# Computed effects of sequence changes in a minibinder against 3-hydroxyanthranilate 3,4-dioxygenase

The target is 3-hydroxyanthranilate 3,4-dioxygenase from Actinomycetes, and the binder is a 70-residue minibinder.

Target sequence: MTNRRRMLHALKVAPELGNYADAAVLPADTDPQLYLSHNELPQPFHLVCEKDTVLSQMSGSSDVLLRDSSVNRFRMKIGDHVYVPAGTPHQIVPVEAGTAIRFMALKAGRQGAVWYCPDCQTELHRYEWEHDNDVTPSSFYAAACARFSADEAARTCGSCKAVHPEIDLAAFGWSSPVPA

Starting binder sequence: RKKILLSSDSGIHVIEFYDLEDSDFEFDDDDGDYDELIRVVGRKNGEPIPIIVKYNKSNPSEVVISWDDN

Backbone model:
């Protein structure tokens, strides 16, 4: 007998948001916040968060790949979850397109996007930002990916000289910078 | 059935996950075909906000996130 019960139909809403949208679900100033995405494509970066986060799969399935961890791969089927410790770079790799929820503290702190050499797996570059509850996380993701894609030096491995491919920003619904 | 702790400035939030096949928990009296998948108590302005993710037992493609808005 709850007054002002609110609800969101996750599997109807999420597909319209796009890959890695991480759209906030709960009212502002709710701790923790829940973020909703519907993912079809591999995450085009590893996300690193100052604070721990939890992922849960609501439809489809995915692998969560962790860097700097002895247990480095977790499969999420419907109803499964993955705890990601603070400071652990991770990448979501969908196996079947699906909807996922990310739990994060309201004051989430610093986050970043990290890329690795396709050949030798050495870290190439990272871009960091301060999480802002008035800005959707995908805005930071899109900006970081656009900067990395445009910066061939950042994409070039200093050790083995392999060059990370450009990120297909349009595939994620993210605007490309217009060259001057 | 499983619990994960998520730390934040307002404290530690316990996120409870229930198995799809093993849920014995009844949510609402006969709320039809829905069972809980996830339960966590959030905080807003110091007040507890129950947050529930539930699915349709007959159609798991229906997943609802619900919360009390005060």
């Amino acid at each position: 007998m709850t007054n002002r019960r609110r609800m969101l139909h996750a599997l109807k809403v999420a597909p319209e948001l796009g890959n890695y949208a991480d759209a906030a679900v709960l009212p502002a100033d709710t701790d923790p916040q829940l973020y909703l995405s519907h993912n079809e494509l591999p995450q085009p970066f590893h996300l690193v968060c100052e604070k721990d986060t939890v992922l849960s799969q609501m439809s489809g399935s995915s692998d969560v790949l962790l860097r700097d961890s002895s247990v480095n791969r977790f499969r999420m089927k419907i109803g499964d979850h993955v705890y990601v410790p603070a400071g652990t770079p991770h990448q979501i790799v969908p196996v079947e397109a699906g909807t996922a929820i990310r739990f994060m503290a309201l004051k989430a702190g610093r986050q970043g996007a990290v890329w690795y050499c396709p050949d030798c797996q050495t870290e190439l570059h990272r871009y960091e930002w301060e999480h802002d509850n008035d800005v959707t996380p995908s805005s930071f993701y899109a900006a970081a990916c656009a900067r990395f894609s445009a910066d061939e030096a950042a994409r070039t491995c200093g050790s083995c000289k392999a060059v990370h491919p450009e990120i297909d920003l349009a595939a994620f619904g993210w605007s490309s910078p217009v060259p001057a | 059935r499983k619990k994960i702790l998520l730390s934040s400035d307002s404290g530690i939030h316990v996120i409870e996950f229930y198995d799809l096949e093993d849920s014995d928990f009844e949510f609402d009296d006969d709320d039809g075909d829905y069972d809980e998948l996830i339960r966590v108590v959030g905080r807003k302005n110091g007040e507890p906000i129950p947050i529930i993710v539930k699915y349709n037992k007959s159609n798991p493609s229906e997943v609802v996130i619900s919360w009390d808005d005060n």

All structures and binding outcomes reported here were computed; nothing was measured in the laboratory.

## L5I, I38S, R43K and I51V

The first candidate carried four changes in the binder: L5I in strand 1, I38S and R43K in strand 3, and I51V in strand 4. Together they were predicted to be harmless, with affinity about level with the starting design, which stayed the running best. Ile38 had packed on target Phe103, and Ser38 only grazed it. Val51 still packed on target Leu26, and Lys43 kept the backbone pairing with target Asp31 that Arg43 had made. Binder Phe17 and Val40 gained packing on Phe103, which may have offset the smaller, more polar side chain at 38.

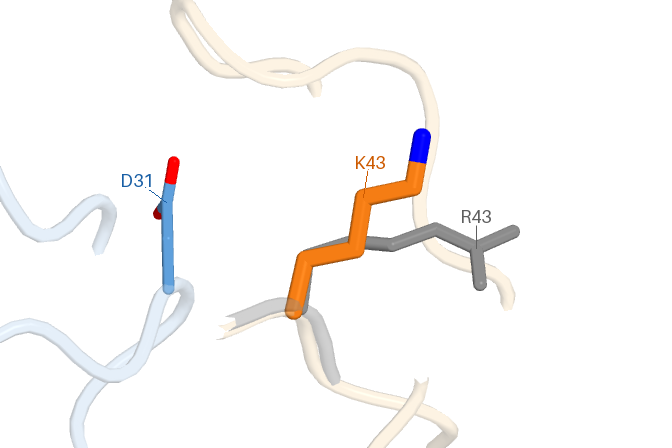
Close-up of R43K, with the old side chain in gray, the new one in orange and target Asp31 in blue. Dashes in these pictures mark polar contacts in a single prediction; the description keeps to bonds found in a majority of the models.

## D69Y

D69Y altered a residue near the end of strand 5, beside the target's N-terminal strand. Predicted affinity was essentially unchanged, and the running best was kept. Asp69 had formed a salt bridge with target Arg6 and a backbone hydrogen bond with target Arg4. Tyr69 lost both but packed on Arg4. The broad aromatic surface probably made up for the lost charge pairing.

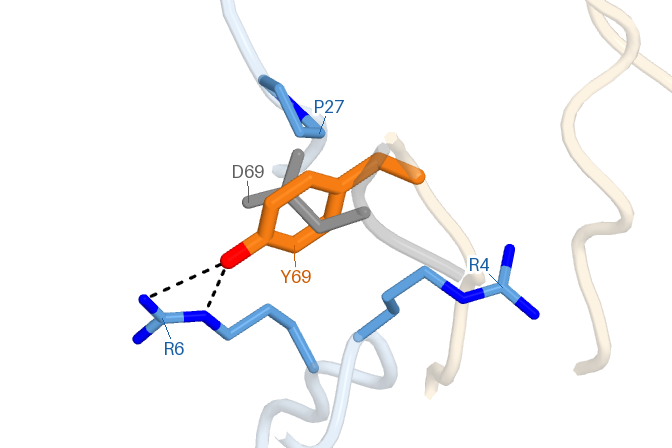
Close-up of D69Y, with target Arg4, Arg6 and Pro27 drawn.

## L6M, S10M, R43Y and E62D

This candidate combined L6M in strand 1, S10M in the loop after it, R43Y in strand 3 and E62D in the loop before strand 5. It was a poorer predicted binder, so none of the four changes was carried forward. Met6 kept the packing of Leu6 on target Pro32, Asp52, Phe103 and Met104 and added Val54. Asp62 gained a hydrogen bond to target His9, and Tyr43 kept the backbone pairing with Asp31. The clearest loss was at position 10, where Ser10 had hydrogen-bonded to Asp31 and Met10 merely packed against it. An apolar side chain facing an acid is a plausible weakness, but the changes were not separated.

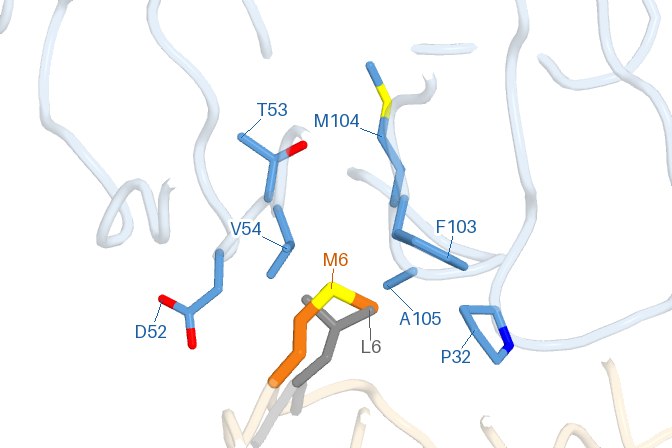
Close-up of L6M, with target Pro32, Asp52, Thr53, Val54, Phe103, Met104 and Ala105 drawn.

## F17Q, L20F, I38F and V64A

Here the changes were F17Q in strand 2, L20F in a loop away from the target, I38F in strand 3 and V64A in strand 5. Predicted affinity was far lower, and the running best stood. Phe17 had packed on target His81, whereas Gln17 made only slight contact there. Ala64 kept the packing of Val64 on target Met7 but lost that on His9. Phe38 reached more of the target than Ile38 had, adding Ser56, Met58 and His81 to Phe103. Those added contacts evidently did not rescue the combination; lost apolar surface at 17 and 64 may have contributed, though no single change can be blamed.

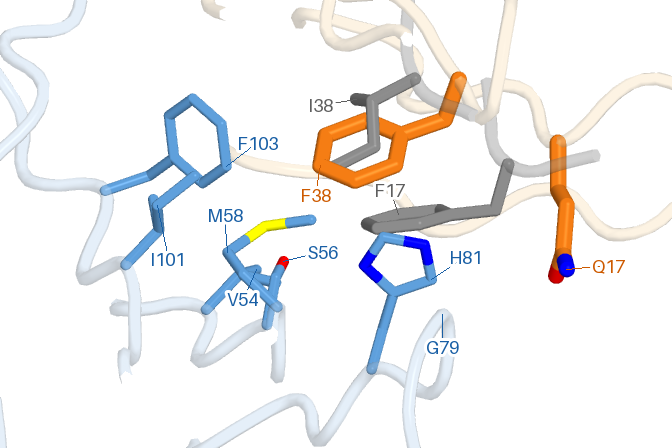
Close-up of I38F and F17Q, with target Val54, Ser56, Met58, Gly79, His81, Ile101 and Phe103 drawn.

## L6N, H13Y, S61K and V63H

The next candidate brought together L6N in strand 1, H13Y in strand 2, S61K in a loop and V63H in strand 5. A large predicted loss followed, and the candidate was dropped. Asn6 held on to target Asp52 but gave up the packing of Leu6 on Pro32, Phe103 and Met104. By contrast, Tyr13 kept His13's packing on Pro32 and added a hydrogen bond to Asp31, while His63 kept Val63's contacts and gained a hydrogen bond to the backbone of Met58. Lys61 stayed at the margin. Placing a polar amide against the apolar patch at position 6 is one likely cost, but the combination leaves its share unknown.

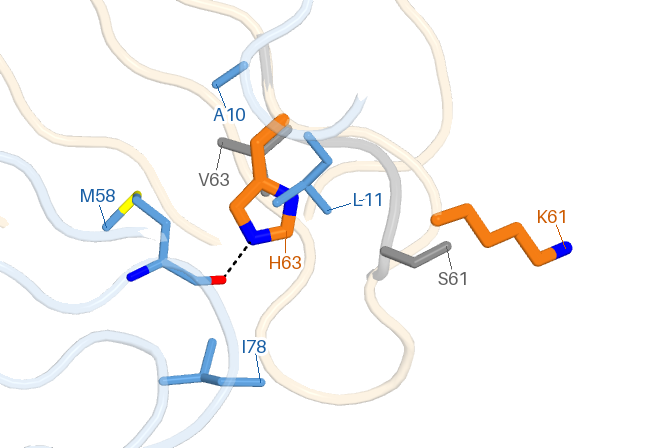
Close-up of V63H and S61K, with target Ala10, Leu11, Met58 and Ile78 drawn.

## L6H, S7D, F17T and R43H

L6H and S7D in strand 1, F17T in strand 2 and R43H in strand 3 were tried together. The set was predicted to be harmless overall, and the running best did not change. The binder settled into a shifted pose, however. His6 had no lasting contact with the target, Asp7 lay near target Ala143, and Thr17 packed on target Ser139 instead of His81. His43 retained the backbone pairing with Asp31. The new pose also brought binder Arg1 against target Glu16 and Leu17. Because the whole arrangement moved, the contacts do not show how these side chains would behave in the original pose, nor why affinity held.

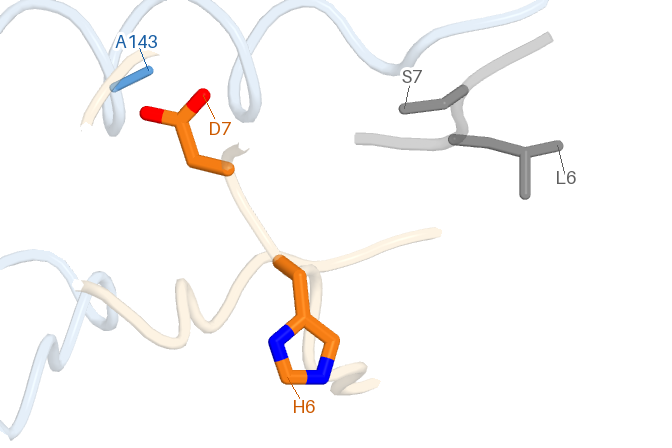
Close-up of L6H and S7D, with the old binder laid onto the new pose and target Ala143 drawn.

## F17H

This was a single change in strand 2, at the residue that packs on target His81. F17H was predicted to be harmful, and Phe17 was retained in the running best. His17 still packed on His81 and even gained a hydrogen bond to target Ser56. The added polar contact apparently did not repay the loss of phenylalanine's larger, fully apolar ring.

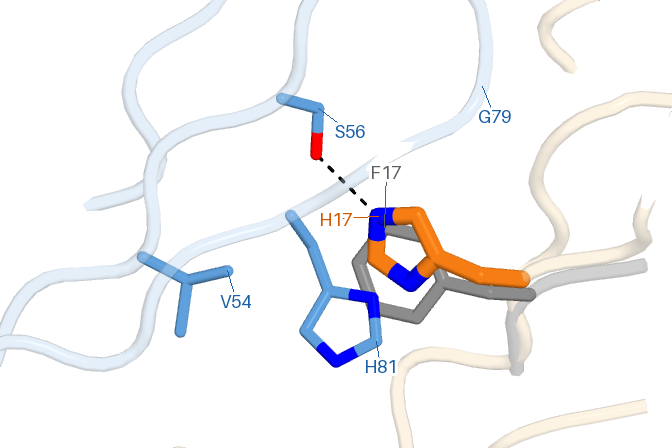
Close-up of F17H, with target Val54, Ser56, Gly79 and His81 drawn.

## H13N

H13N, also in strand 2, replaced a residue that packs on target Pro32. Predicted affinity was lower, and the running best kept His13. Asn13 still packed on Pro32, and the nearby loop picked up hydrogen bonds: binder Ser7 to target Asp52 and binder Asp9 to target Asp31, both through the binder's backbone, and the Asp9 side chain to the backbone of target Lys107. Binder Ser8 lost its packing on target Ala105. Asparagine offers less surface than histidine's ring for covering a proline, which may explain the loss despite the extra polar contacts.

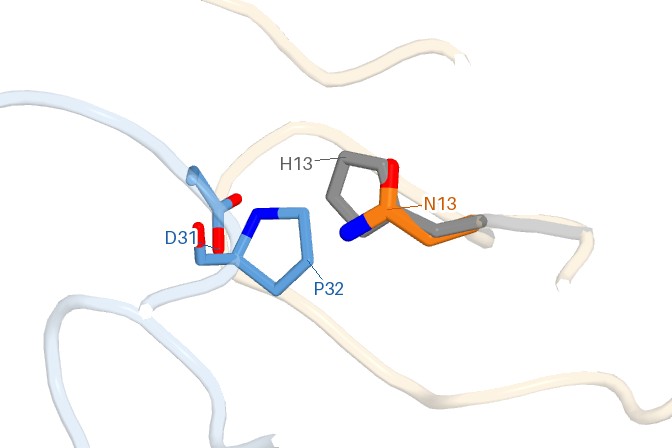
Close-up of H13N, with target Asp31 and Pro32 drawn.

## R43M

R43M changed a strand 3 residue that pairs with target Asp31 through its backbone. The change was predicted to be harmless, and the running best was unaltered. Met43 preserved that pairing. Removing a positive charge close to an acid therefore had no clear predicted cost, which suggests that the backbone contact matters more here than the side chain's charge.

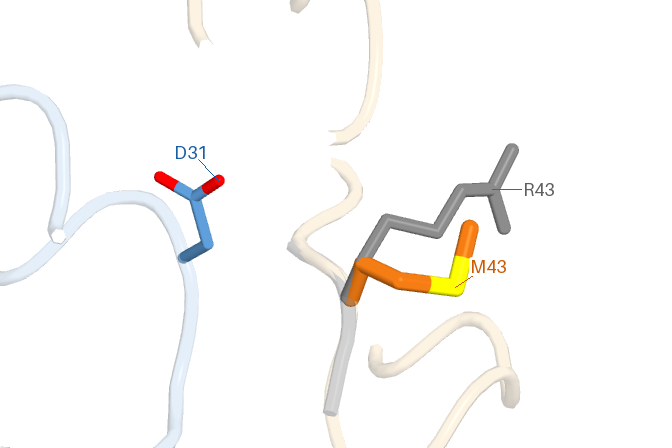
Close-up of R43M, with target Asp31 drawn.

## K44I

The neighboring strand 3 residue was changed by K44I. Predicted affinity was about the same, so Lys44 stayed in the running best. Both side chains packed on target Asp29. Around them, binder Asp9 exchanged its salt bridge with target Lys51 for one with Lys107, and binder Ile65 and Trp67 lost packing on target Val25. The lysine charge seems dispensable at this spot, since the direct contact survived without it.

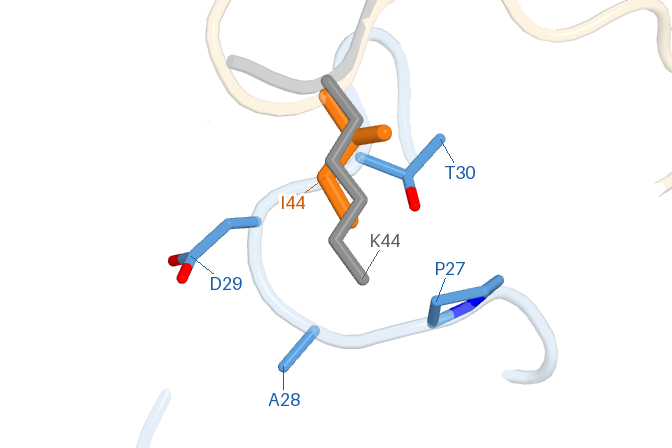
Close-up of K44I, with target Pro27, Ala28, Asp29 and Thr30 drawn.

## R43L

R43L placed a branched apolar side chain at the strand 3 position opposite Asp31. There was no clear predicted gain or loss, and the running best remained in place. Leu43 kept the backbone pairing with Asp31, and binder Ile49 gained packing on target Thr30. As with methionine, the likely reason is that the contact that counts does not depend on the side chain.

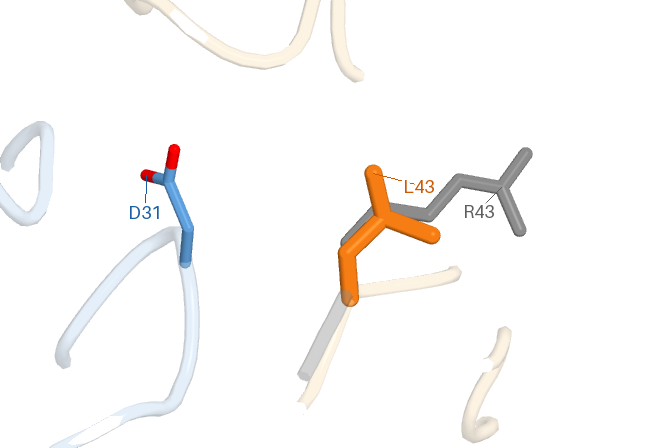
Close-up of R43L, with target Asp31 drawn.

## S10K, I38L, W67K and D69L

Four changes were made at once: S10K in the loop after strand 1, I38L in strand 3, and W67K and D69L in strand 5. This was a far poorer predicted binder, and all four were discarded. The model did not settle on a reliable placement for the complex, so the new contacts cannot be read. In the running best, Trp67 covered target Arg6, Met7, Leu8, Val25, Leu26 and Pro27, and Asp69 formed a salt bridge with Arg6. Replacing a large aromatic with lysine beside an arginine removes apolar cover and adds like charge, a plausible source of harm, but its share was not isolated.

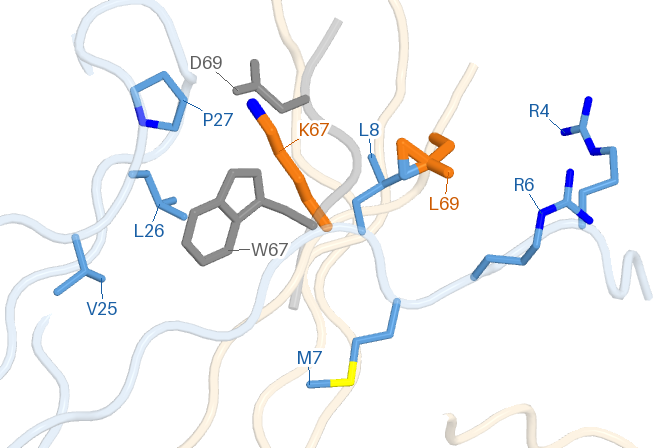
Close-up of W67K and D69L, with target Arg4, Arg6, Met7, Leu8, Val25, Leu26 and Pro27 drawn.

## D9Y

D9Y replaced an acidic residue in the loop between strands 1 and 2. The change lowered predicted affinity and was not kept. Asp9 had formed a salt bridge with target Lys51 and packed on Lys107; Tyr9 had no lasting target contact, and the pose shifted. Binder Lys2 and Ile4 lost packing on His81, and Leu6 lost Phe103. Loss of a negative charge from a lysine-rich edge may be part of the cause, although the shift prevents a firm assignment.

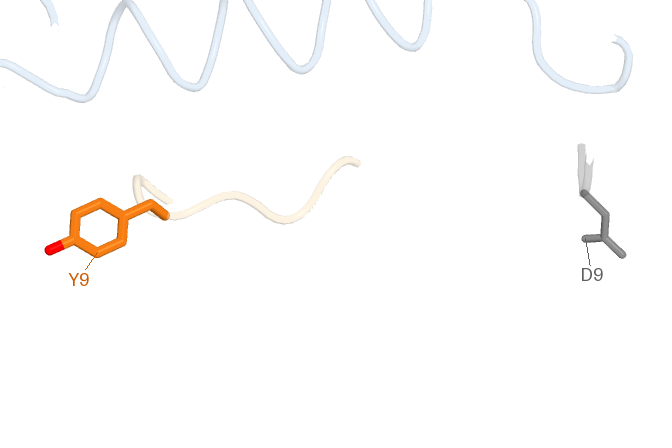
Close-up of D9Y, with the old binder laid onto the new pose and no target residue near enough to be drawn.

## I65T

I65T fell in the middle of strand 5. It was predicted to be harmful, and Ile65 was retained. Thr65 kept the backbone pairing with target Leu8 but lost the packing of Ile65 on target Ala10, Val25 and Ile101. Binder Trp67 also lost Val25. The smaller, partly polar side chain probably left this apolar pocket underfilled.

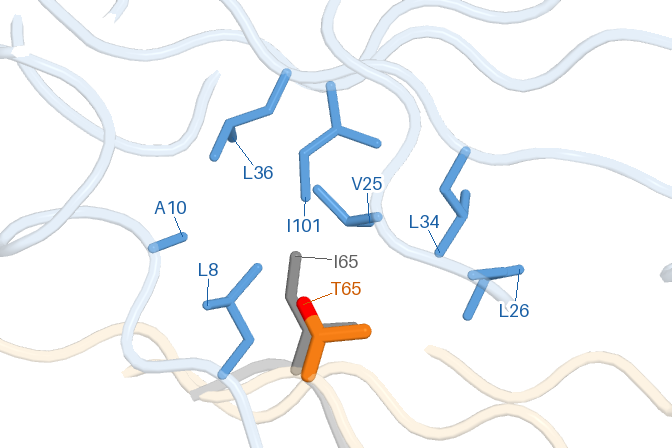
Close-up of I65T, with target Leu8, Ala10, Val25, Leu26, Leu34, Leu36 and Ile101 drawn.

## G42R

In strand 3, G42R put a long charged side chain where glycine had sat close to target Asp31 and Pro32. The result was a predicted loss, and Gly42 was kept. Arg42 made only slight contact with target Thr30 and Asp31, while the neighboring Arg43 lost its backbone pairing with Asp31. The bulk of arginine probably disturbed this close approach, outweighing any attraction between opposite charges.

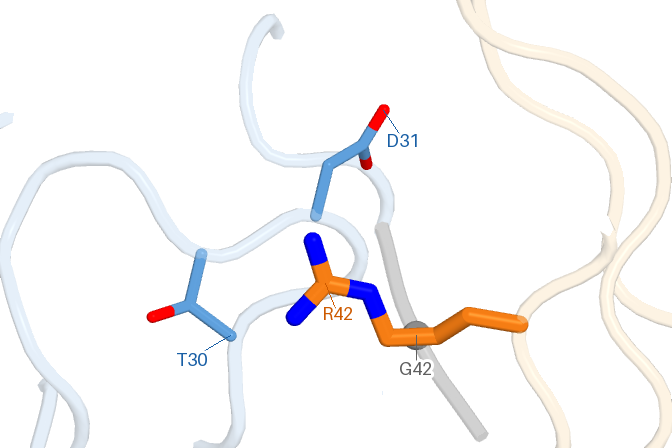
Close-up of G42R, with the old binder laid onto the new pose and target Thr30 and Asp31 drawn.

## D68E

D68E lengthened an acidic side chain near the end of strand 5. Predicted affinity barely differed, and the running best was not replaced. Asp68 had lain at the edge of target Arg4 and Arg5, and Glu68 lay at the edge of Asn3 and Arg4. The negative charge stayed near the target's basic N-terminal strand, consistent with the neutral outcome.

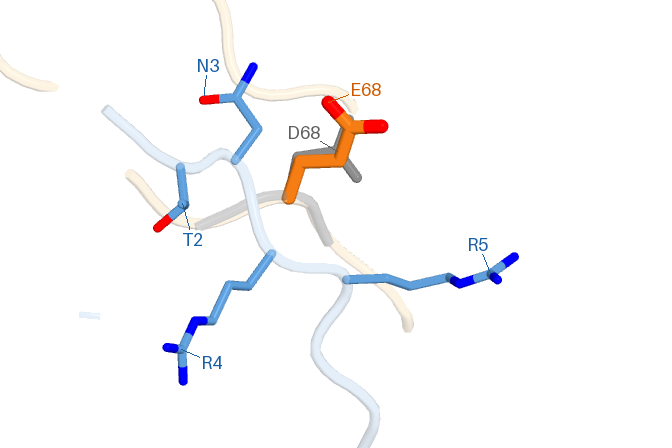
Close-up of D68E, with target Thr2, Asn3, Arg4 and Arg5 drawn.

## S8T, S10T, G42A and P60G

This candidate joined S8T and S10T in the loop after strand 1, G42A in strand 3 and P60G in the loop before strand 5. It was a better predicted binder, and all four changes were carried into the new running best. Thr8 and Thr10 kept the hydrogen bonds of the two serines to target Asp31 and added packing on it; Thr10 also gained a backbone hydrogen bond there. Ala42 and Gly60 made only slight contacts. Binder Asp9 lost its contacts with Lys51 and Lys107, so these were not required for the gain. Threonine's extra methyl group beside a retained hydroxyl may have helped, but the four changes were not tested apart.

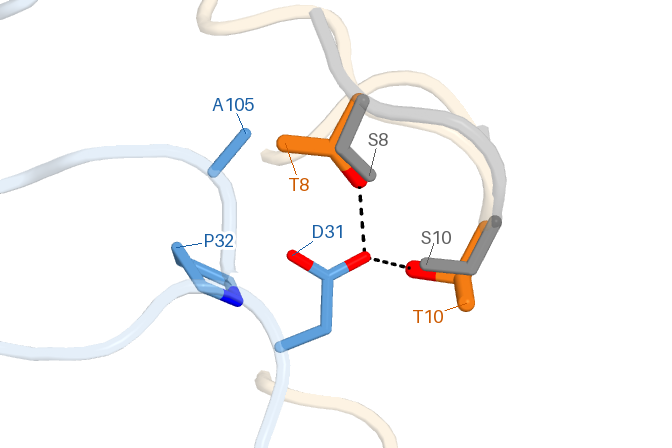
Close-up of S8T and S10T, with target Asp31, Pro32 and Ala105 drawn.

## V64L

V64L was added to that new running best, in strand 5. It brought a further predicted gain and was kept. In this background Val64 packed only on target Met7, while Leu64 packed on Met7 and His9. Binder Asp29 also gained a salt bridge with target Arg5 and packing on Met7. The longer apolar side chain probably covers this surface more fully.

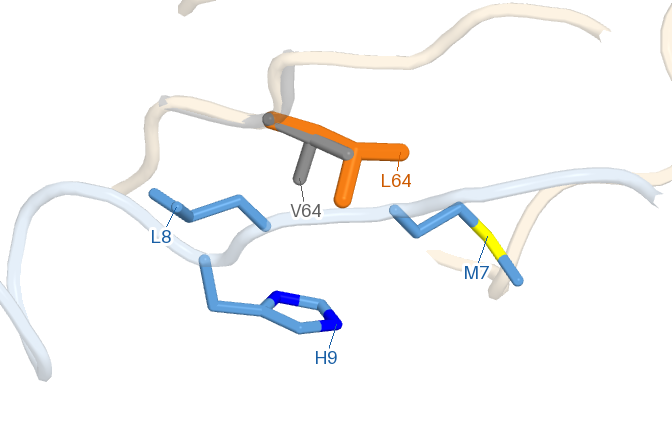
Close-up of V64L, with target Met7, Leu8 and His9 drawn.

## Overall best design

The overall best design carried S8T, S10T, G42A, P60G and V64L, and its predicted affinity was far higher than that of the starting design.

Final binder sequence: RKKILLSTDTGIHVIEFYDLEDSDFEFDDDDGDYDELIRVVARKNGEPIPIIVKYNKSNGSEVLISWDDN

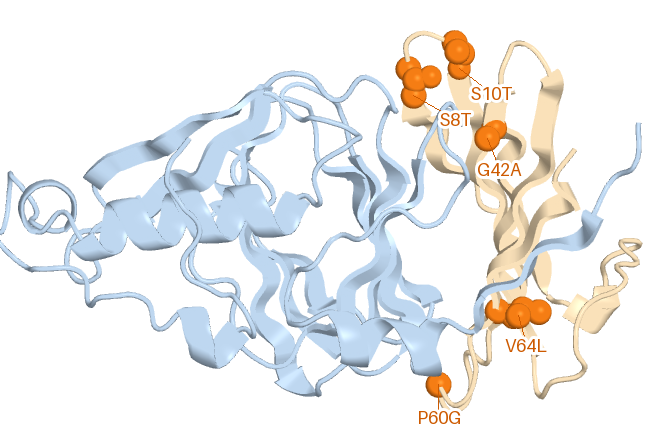
The whole final complex, with the target in pale blue, the binder in pale orange and the side chains that differ from the start shown as orange spheres.

## What this target wants from a binder

The predictions favor a binder whose strand 5 lines up with the target's N-terminal strand. Position 65 needs an apolar side chain, since threonine alone was harmful. Position 64 favors leucine over valine. Trp67 covers a broad apolar area and is best kept, although its replacement was tested only in company. Acids at 68 and 69 suit the neighboring arginines, but tyrosine at 69 was also tolerated.

On the other side of the interface, Phe17 and His13 are worth retaining: histidine at 17 and asparagine at 13 each lowered predicted affinity. An apolar residue at 6 fits the patch around Pro32, Phe103 and Met104, but the evidence comes from combined changes, and histidine there was tolerated in a shifted pose. Position 38 remains unsettled for the same reason.

Around target Asp31, small hydroxyl side chains at 8 and 10 are favored, with threonine the promising choice from a winning combination. Position 42 should stay small. Position 43 accepts varied side chains as long as its backbone pairing survives, and position 44 accepts lysine or isoleucine. Asp9 should not be swapped for tyrosine, even though its lysine contacts proved dispensable.

The main things to avoid are bulk at 42, lost apolar cover along strand 5, and the assumption that an added hydrogen bond will repay lost packing.